# Reading the interface between a minibinder and a putative nickel-responsive regulator

The target, a putative nickel-responsive regulator from the Terrabacteria group: MALERFGVSMDGELLARFDELVQRQGFPNRSEALRDLVRSALVAADWLDDAAQVLGIISLVYDHHQRDLVQQLLALQHDSGAEVICTTHVHLDHRYCLEVLLARGQAADVRQLAQRLHALRGIARGELSMSPVSASGSHRRRADEEPATAHTHAHQHS

The starting design, a minibinder of 91 residues: GEKFEVKVRPKLKDEESVEMLKELKKLVDKYNKKIEDADDDDDRKEALKEFYSNIMKLYKKYKNSVDDEDAVILNQYLKVFKKVLDEFLNQ

In silico complex, binder last:
Amino acid sequence: MALERFGVSMDGELLARFDELVQRQGFPNRSEALRDLVRSALVAADWLDDAAQVLGIISLVYDHHQRDLVQQLLALQHDSGAEVICTTHVHLDHRYCLEVLLARGQAADVRQLAQRLHALRGIARGELSMSPVSASGSHRRRADEEPATAHTHAHQHS
Amino acid sequence: GEKFEVKVRPKLKDEESVEMLKELKKLVDKYNKKIEDADDDDDRKEALKEFYSNIMKLYKKYKNSVDDEDAVILNQYLKVFKKVLDEFLNQ
Repeated sequence: MALERFGVSMDGELLARFDELVQRQGFPNRSEALRDLVRSALVAADWLDDAAQVLGIISLVYDHHQRDLVQQLLALQHDSGAEVICTTHVHLDHRYCLEVLLARGQAADVRQLAQRLHALRGIARGELSMSPVSASGSHRRRADEEPATAHTHAHQHS
Repeated sequence: GEKFEVKVRPKLKDEESVEMLKELKKLVDKYNKKIEDADDDDDRKEALKEFYSNIMKLYKKYKNSVDDEDAVILNQYLKVFKKVLDEFLNQ
């Protein structure tokens, strides 16, 4: 399998922090560290069954002086397949706000909403926490356990 | 898909869940007004400390008083505020 190459540009301060991580964690070079980060992110993104019903708590810290950002936040919430049940807006200082969303829906939809929100320019930090909405205690363990997807033919299930 | 008794709707109409959200809204509204009225960064930090203290009180009030799905989720909701505010206070 052939390796593909691409270029990345970064803010100098971010790059310096990345180089500290590379050294601290013992990676032999930037490329290996980056591949490891990408693999970890891809695994984390798949940890819950996409169809599972969840409640998600999505947090955003952002610069409230960015007028286009607020409009984009609202548009993404309205256009999402996830249902935003409530939002709480908190002023942190003269520049930053905290927005915390409580959303429900399929794990894929809640994850996609969080990813799109967090990817907007002007978001200083963002987090997502999801919890399955359980019935009768049939929760599966973390996503890195063996999948339990035996019944692809069997219907409603699958 | 194999284990699939999935509950579609959380019970956000529980009396304690509704009460917690009402209290949170009152705290946020009061705090946001103080931030809008603040004259400088010291006033803002003071308001932030007061808000953090009140969020801690709210978290403690509801943390152990309920044991259903709504309570767990809403305590997590409050925990996010606590985490972010604590980080801002420590800068």

The site lay mainly on the target's strands, where Leu55, Ile57, Val90, Leu98, Val100 and Leu102 formed a nonpolar surface around Thr88. A strand ending at His91 led into a loop carrying Leu92, Asp93 and His94, and Arg125 and Glu127 supplied charges nearby. The binder laid helix 4 across the strands, while helices 2 and 3 met the target's stretch from Thr88 to His94.

Every structure and outcome here came from a prediction model, and nothing was measured in a laboratory. Each variant was made from the best design up to that point, called the incumbent, and compared with it. All replacements were in the binder.

## 1. Pro10 to Glu

Pro10, in helix 1, only grazed the target's Ile85 and Arg104. With Glu in its place, predicted affinity was higher, and the variant became the incumbent.

Glu10 made no lasting target contact, but the binder settled into a different position. Its Lys11 formed a salt bridge with the target's Glu83, and its Lys83 lay closer against the target's Glu127. Removing the rigid proline may have freed the neighboring backbone to fit better.

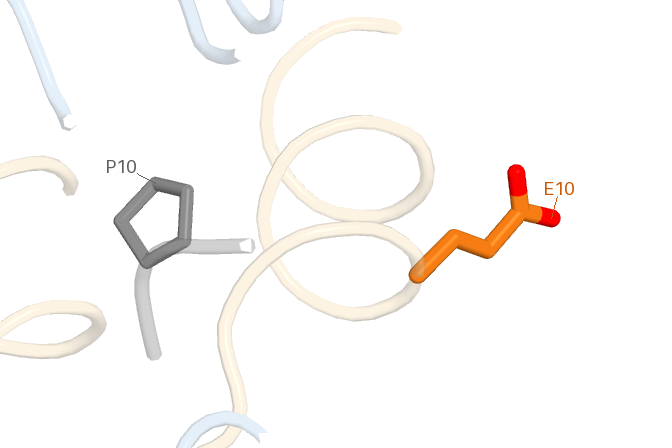
Pro10 to Glu, with the old binder laid onto the new pose, the old side chain gray and the new one orange; target residues, blue in the close-ups, are too distant to appear here. Each close-up shows one of several predicted models, with close polar atoms joined by dashes; only those that persist from model to model count as bonds in the text.

## 2. Glu36 to Met, Asp67 to Glu and Glu69 to Asp

Glu36 in helix 2 brushed the target's His91, Glu69 in helix 4 brushed the target's Val133, and Asp67, in a loop, had no stable partner. Predicted affinity was essentially unchanged, and the incumbent stayed.

Asp69 lay against the target's Val133 and Ser134, hydrogen bonding to the latter's backbone. Met36 and Glu67 behaved like their predecessors, while binder Tyr31 stopped leaning on the target's His91. Small gains and losses may have canceled.

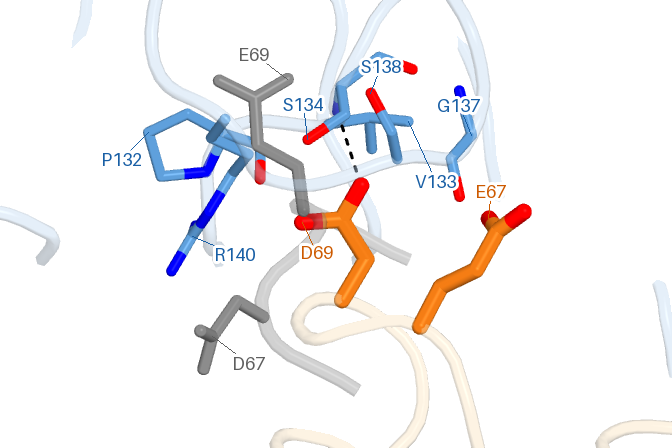
Glu69 to Asp and Asp67 to Glu, with the old binder laid onto the new pose, beside target Pro132, Val133 and Ser134.

## 3. Asn64 to Ser and Lys83 to Glu

Asn64 sat in a loop without steady target contact, whereas Lys83 in helix 4 formed a salt bridge with the target's Glu127. The pair of replacements was computed to be neutral and was not kept.

Ser64 found no partner, binder Tyr31 again eased away from the target's His91, and Glu83 put a negative charge near the target's Glu127. That this was tolerated suggested a dispensable salt bridge, perhaps because water screened the charges.

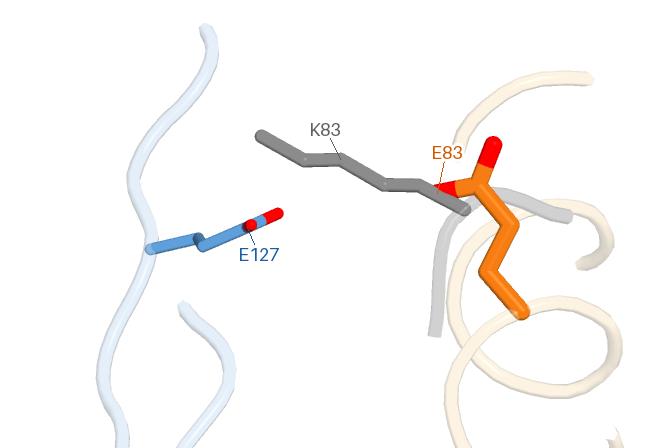
Lys83 to Glu, with target Glu127.

## 4. Ser65 to Gln, Val80 to Trp and Phe88 to Asn

Ser65 was a loop residue with no regular partner. In helix 4, Val80 lightly touched the target's Ile57, Ser59, Leu98 and Val100, and Phe88 rested against the target's Val61, Leu92, Asp93 and Tyr96. This variant was predicted to bind more weakly and was set aside.

Gln65 stayed free. Trp80 reached from the target's Ile57 to Ser129 and hydrogen bonded to Ser59, while Asn88 kept only the target's Leu92. The binder moved, and its Lys79 lost a salt bridge to the target's Asp36. The bulky indole may have displaced the helix, or the missing phenyl ring may have been the cost.

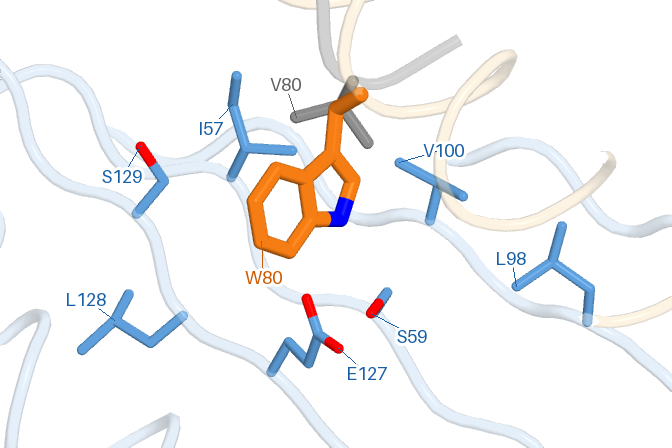
Val80 to Trp, with target Ile57, Ser59, Leu98, Val100 and Glu127 to Ser129.

## 5. Arg44 to Glu and Lys82 to His

Arg44 in helix 3 lay against the target's Asp93, and Lys82 in helix 4 had no consistent target contact. The result was a poorer predicted binder, so the incumbent stood.

The binder shifted, with Glu44 still beside the target's Asp93 and now hydrogen bonded to His94. His82 found no partner. Repulsion between neighboring carboxylates was a plausible cause, although the replacements were not separated.

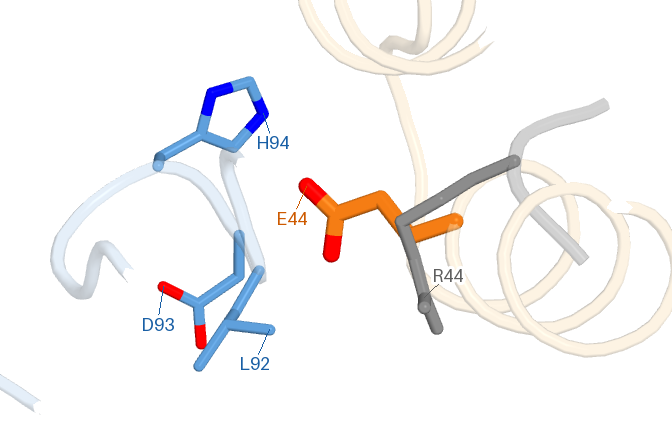
Arg44 to Glu, with target Leu92, Asp93 and His94.

## 6. Tyr31 to Ala, Lys82 to Met and Phe88 to Tyr

Tyr31 in helix 2 covered the target's Val90 and His91 and hydrogen bonded to the His91 backbone. Lys82 had no partner, and Phe88 met the target's Val61, Leu92, Asp93 and Tyr96. Together the replacements were computed to be favorable, and this variant became the incumbent.

Neither Ala31 nor Met82 held a target contact. Tyr88 lay against the target's Leu92 and Asp93 and hydrogen bonded to both. The target's Leu92 also gained a backbone hydrogen bond from binder Arg44 and a nonpolar contact from binder Leu48. Removing the large ring at 31 may have let helix 3 approach the loop, but no single replacement could be credited.

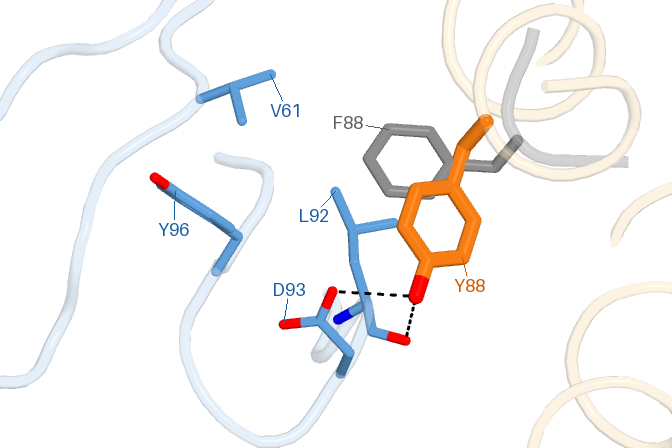
Phe88 to Tyr, with target Val61, Leu92, Asp93 and Tyr96.

## 7. Arg44 to Gln and Tyr88 to Phe

Arg44 and Tyr88 each hydrogen bonded to the backbone of the target's Leu92 and touched Asp93, to which Tyr88 also hydrogen bonded. The variant was predicted to bind more tightly and took over as the incumbent.

Gln44 stayed against the target's Asp93, and Phe88 against Leu92 and Asp93, with those hydrogen bonds gone. The contacts did not explain the gain. Hydrogen bonds must repay the cost of stripping water from polar groups, and these may have offered little net benefit.

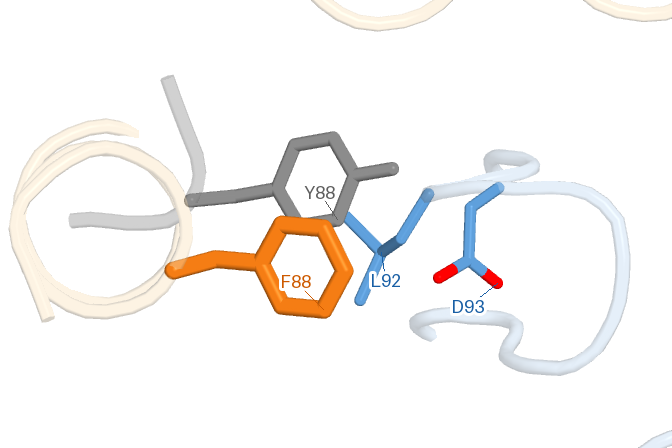
Tyr88 to Phe, with target Leu92 and Asp93.

## 8. Leu12 to Ala, Tyr77 to Gln and Phe88 to Ser

Leu12, in a loop, touched the target's Ile85. Tyr77 in helix 4 lay on the target's Ile57, Val100 and Leu102, hydrogen bonding to Thr88 and the Val100 backbone. Phe88 rested on the target's Leu92 and Asp93. Predicted affinity was far lower, and the variant was dropped.

Ala12 lost contact, Gln77 kept only the target's Thr88 and Leu102, and Ser88 hydrogen bonded to the target's Arg125 instead of covering the loop. The binder moved, and its Lys11 and Leu21 lost contacts along the strands. Stripping nonpolar surface from several places at once probably did the damage, in unknown shares.

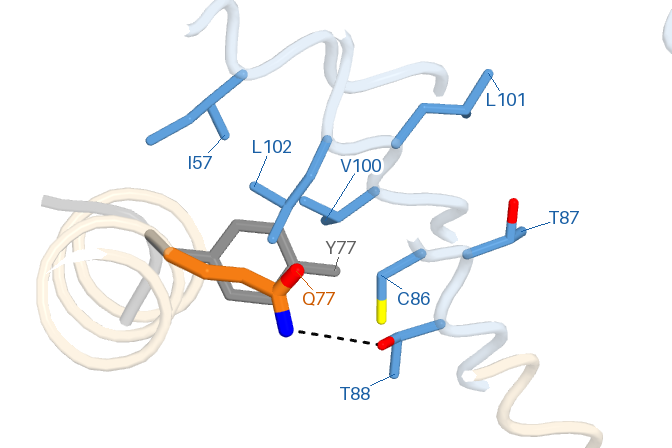
Tyr77 to Gln, with target Ile57, Cys86 to Thr88 and Val100 to Leu102.

## 9. Lys13 to Ala, Leu21 to Phe and Glu36 to Asp

Lys13 was a loop residue without a partner. In helix 2, Leu21 touched the target's Cys86, and Glu36 now hydrogen bonded to the target's His91. The variant was predicted to bind about as well as the incumbent, which remained.

Ala13 stayed free, Phe21 reached the target's Leu102 as well as Cys86, and Asp36 kept the hydrogen bond. These conservative exchanges in helix 2 seemed to preserve what was already there.

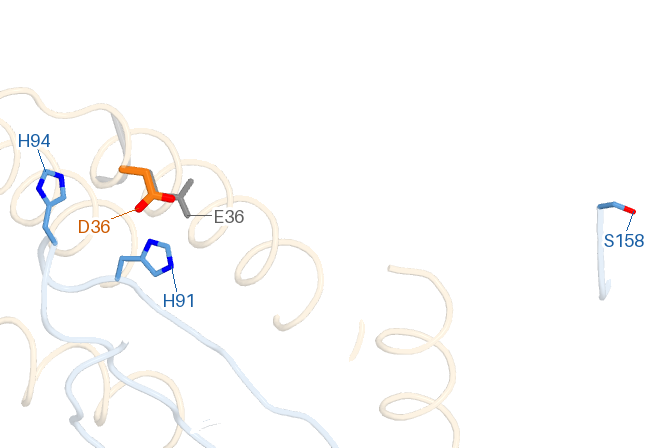
Glu36 to Asp, with target His91, His94 and Ser158.

## 10. Lys25 to Asn and Gln44 to Arg

Lys25 in helix 2 had no stable target contact, and Gln44 touched the target's Asp93. Predicted affinity held level, and neither replacement was kept.

Asn25 had no partner either, and Arg44 took up the same contact as Gln44. Binder Ile73 gained the target's Val43, while binder Glu69 let go of the target's Val133 and Ser134. Position 44 apparently accepted either a neutral or a positive side chain.

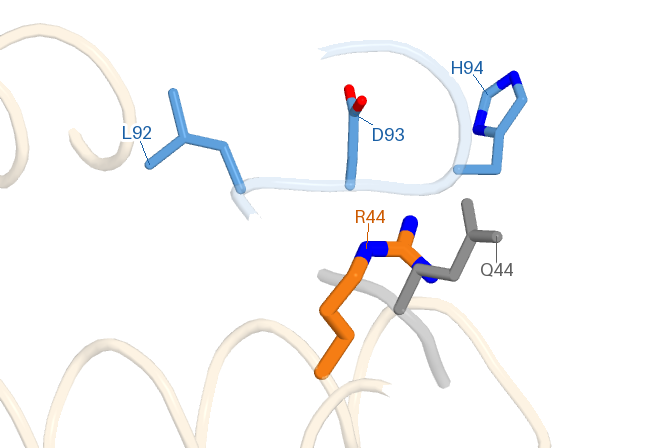
Gln44 to Arg, with target Leu92, Asp93 and His94.

## 11. Gln76 to Ala

Gln76 in helix 4 made only glancing contact with the target's Ser40 and Ile57. Its replacement was computed to be unfavorable and was discarded.

Ala76 still grazed the target's Ile57 but no longer reached Ser40. The longer side chain may have helped fill the edge of the interface, though such faint contacts hardly accounted for the loss.

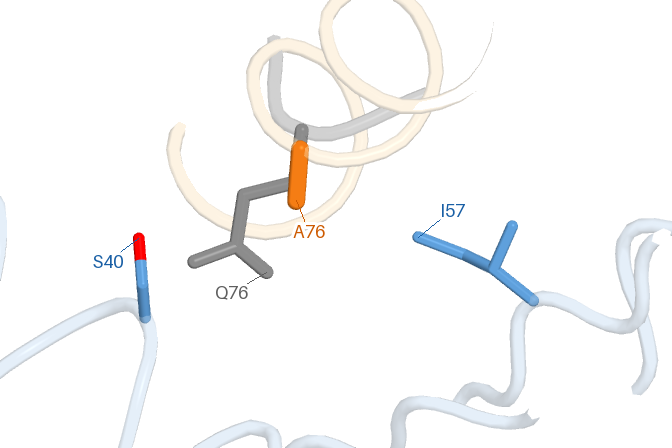
Gln76 to Ala, with target Ser40 and Ile57.

## 12. Ile35 to Val

Ile35 in helix 2 rested against the target's His91 and Asp93. Shortening it made no appreciable difference to predicted affinity, and the incumbent stayed.

Val35 touched the same residues, so the extra carbon of isoleucine seemed unnecessary.

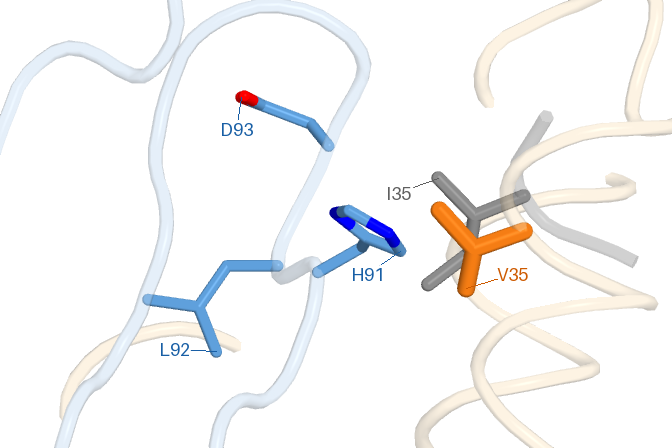
Ile35 to Val, with target His91, Leu92 and Asp93.

## 13. Lys25 to Arg, Val84 to Ile and Asp86 to Tyr

Lys25 had no partner. In helix 4, Val84 touched the target's Leu98, and Asp86 formed a salt bridge with the target's Arg24. This was an equivalent predicted binder and did not displace the incumbent.

Ile84 kept the contact with the target's Leu98, while Arg25 and Tyr86 held none. Again a salt bridge had gone without an evident penalty, suggesting that it contributed little.

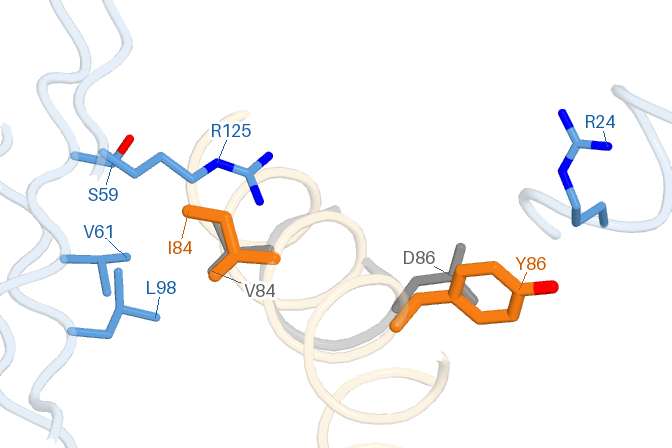
Val84 to Ile and Asp86 to Tyr, with target Arg24, Ser59, Val61, Leu98 and Arg125.

## 14. Val28 to Phe, Phe81 to Ala and Leu85 to Phe

Val28 in helix 2 lay on the target's Thr88 and Val90. In helix 4, Phe81 covered those residues along with the target's Leu98 and Val100, and Leu85 skimmed the target's Leu92. The variant was predicted to bind much more weakly and was not kept.

Ala81 lost all steady contact. Phe28 added the target's His89 and Phe85 settled against Leu92, but binder Leu21 and Glu36 lost their partners. The new rings probably failed to fill the space left at 81, and may have caused crowding of their own.

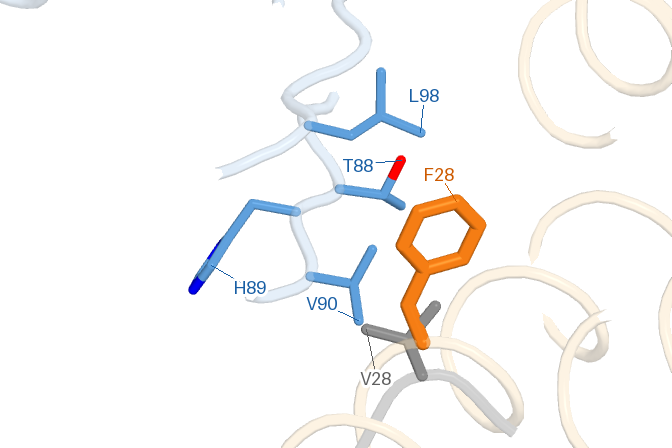
Val28 to Phe, with target Thr88, His89, Val90 and Leu98.

## 15. Ile35 to Glu

Ile35 again began against the target's His91 and Asp93. With a charge there, predicted affinity stayed about the same, and the incumbent was retained.

Glu35 left the target's Asp93 and hydrogen bonded to His91, while binder Glu36 lost its own bond to that histidine. One glutamate seemed to stand in for the other, at a position that did not require a nonpolar side chain.

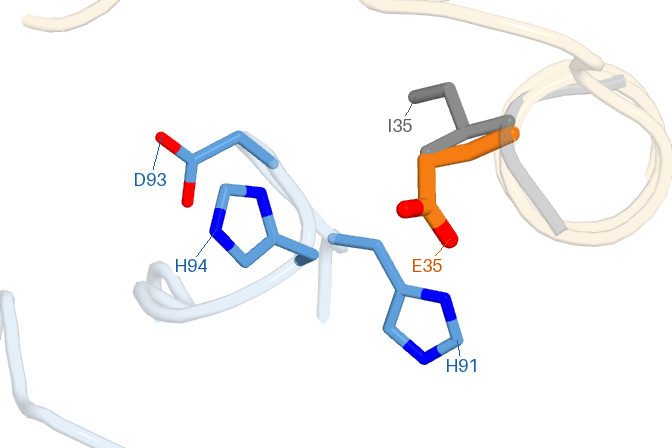
Ile35 to Glu, with the old binder laid onto the new pose, beside target His91, Asp93 and His94.

## 16. Phe81 to Asp

Phe81 spanned the target's Thr88, Val90, Leu98 and Val100. This lone replacement gave a far poorer predicted binder and was rejected.

Asp81 reached only the target's Thr88. Binder Tyr77 gained a hydrogen bond to that residue's backbone, while binder Glu69 lost the target's Val133 and Ser134. A short, charged side chain could not cover the nonpolar patch and was probably costly to bury. The result also supported loss of this ring as a cause in variant 14.

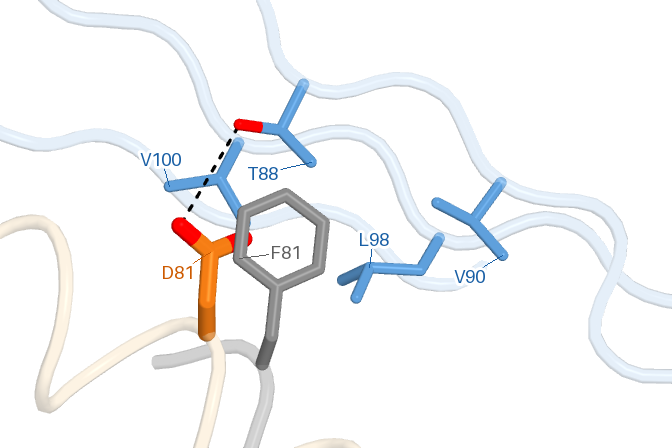
Phe81 to Asp, with target Thr88, Val90, Leu98 and Val100.

## The final design and what the target favored

The best design overall was variant 7: GEKFEVKVREKLKDEESVEMLKELKKLVDKANKKIEDADDDDDQKEALKEFYSNIMKLYKKYKNSVDDEDAVILNQYLKVFMKVLDEFLNQ

It differed from the start by Pro10 to Glu, Tyr31 to Ala, Arg44 to Gln and Lys82 to Met, with position 88 back at Phe. Its predicted affinity was far higher than the starting design's, and its interface was modelled with confidence.

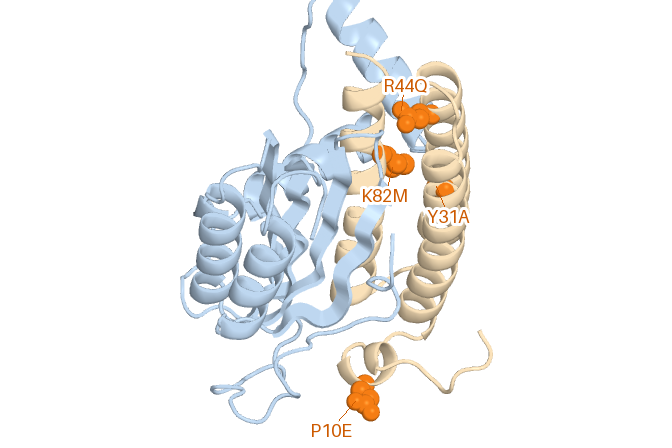
The whole final complex, with the target pale blue, the binder pale orange and the side chains that differ from the start as orange spheres.

The predictions favored an interface carried by binder helix 4. The clearest case was a large nonpolar ring at 81, over the target's Val90, Leu98 and Val100. Evidence from combined replacements also supported Tyr77, which paired nonpolar contact with a hydrogen bond to the target's Thr88, and an aromatic ring at 88 against the target's Leu92. Compact nonpolar side chains suited binder positions 80 and 84, and Gln was preferred to Ala at 76.

Around this core, the predictions favored Glu over Pro at binder position 10, accepted Ala at 31 and allowed Gln or Arg at 44. Binder positions 35 and 36 were tolerant, and the salt bridges from 83 and 86 appeared dispensable. The predictions argued most firmly against a small or charged residue at 81. With less certainty, they disfavored small polar residues at 77 or 88, Trp at 80, and an acid at 44 beside the target's Asp93.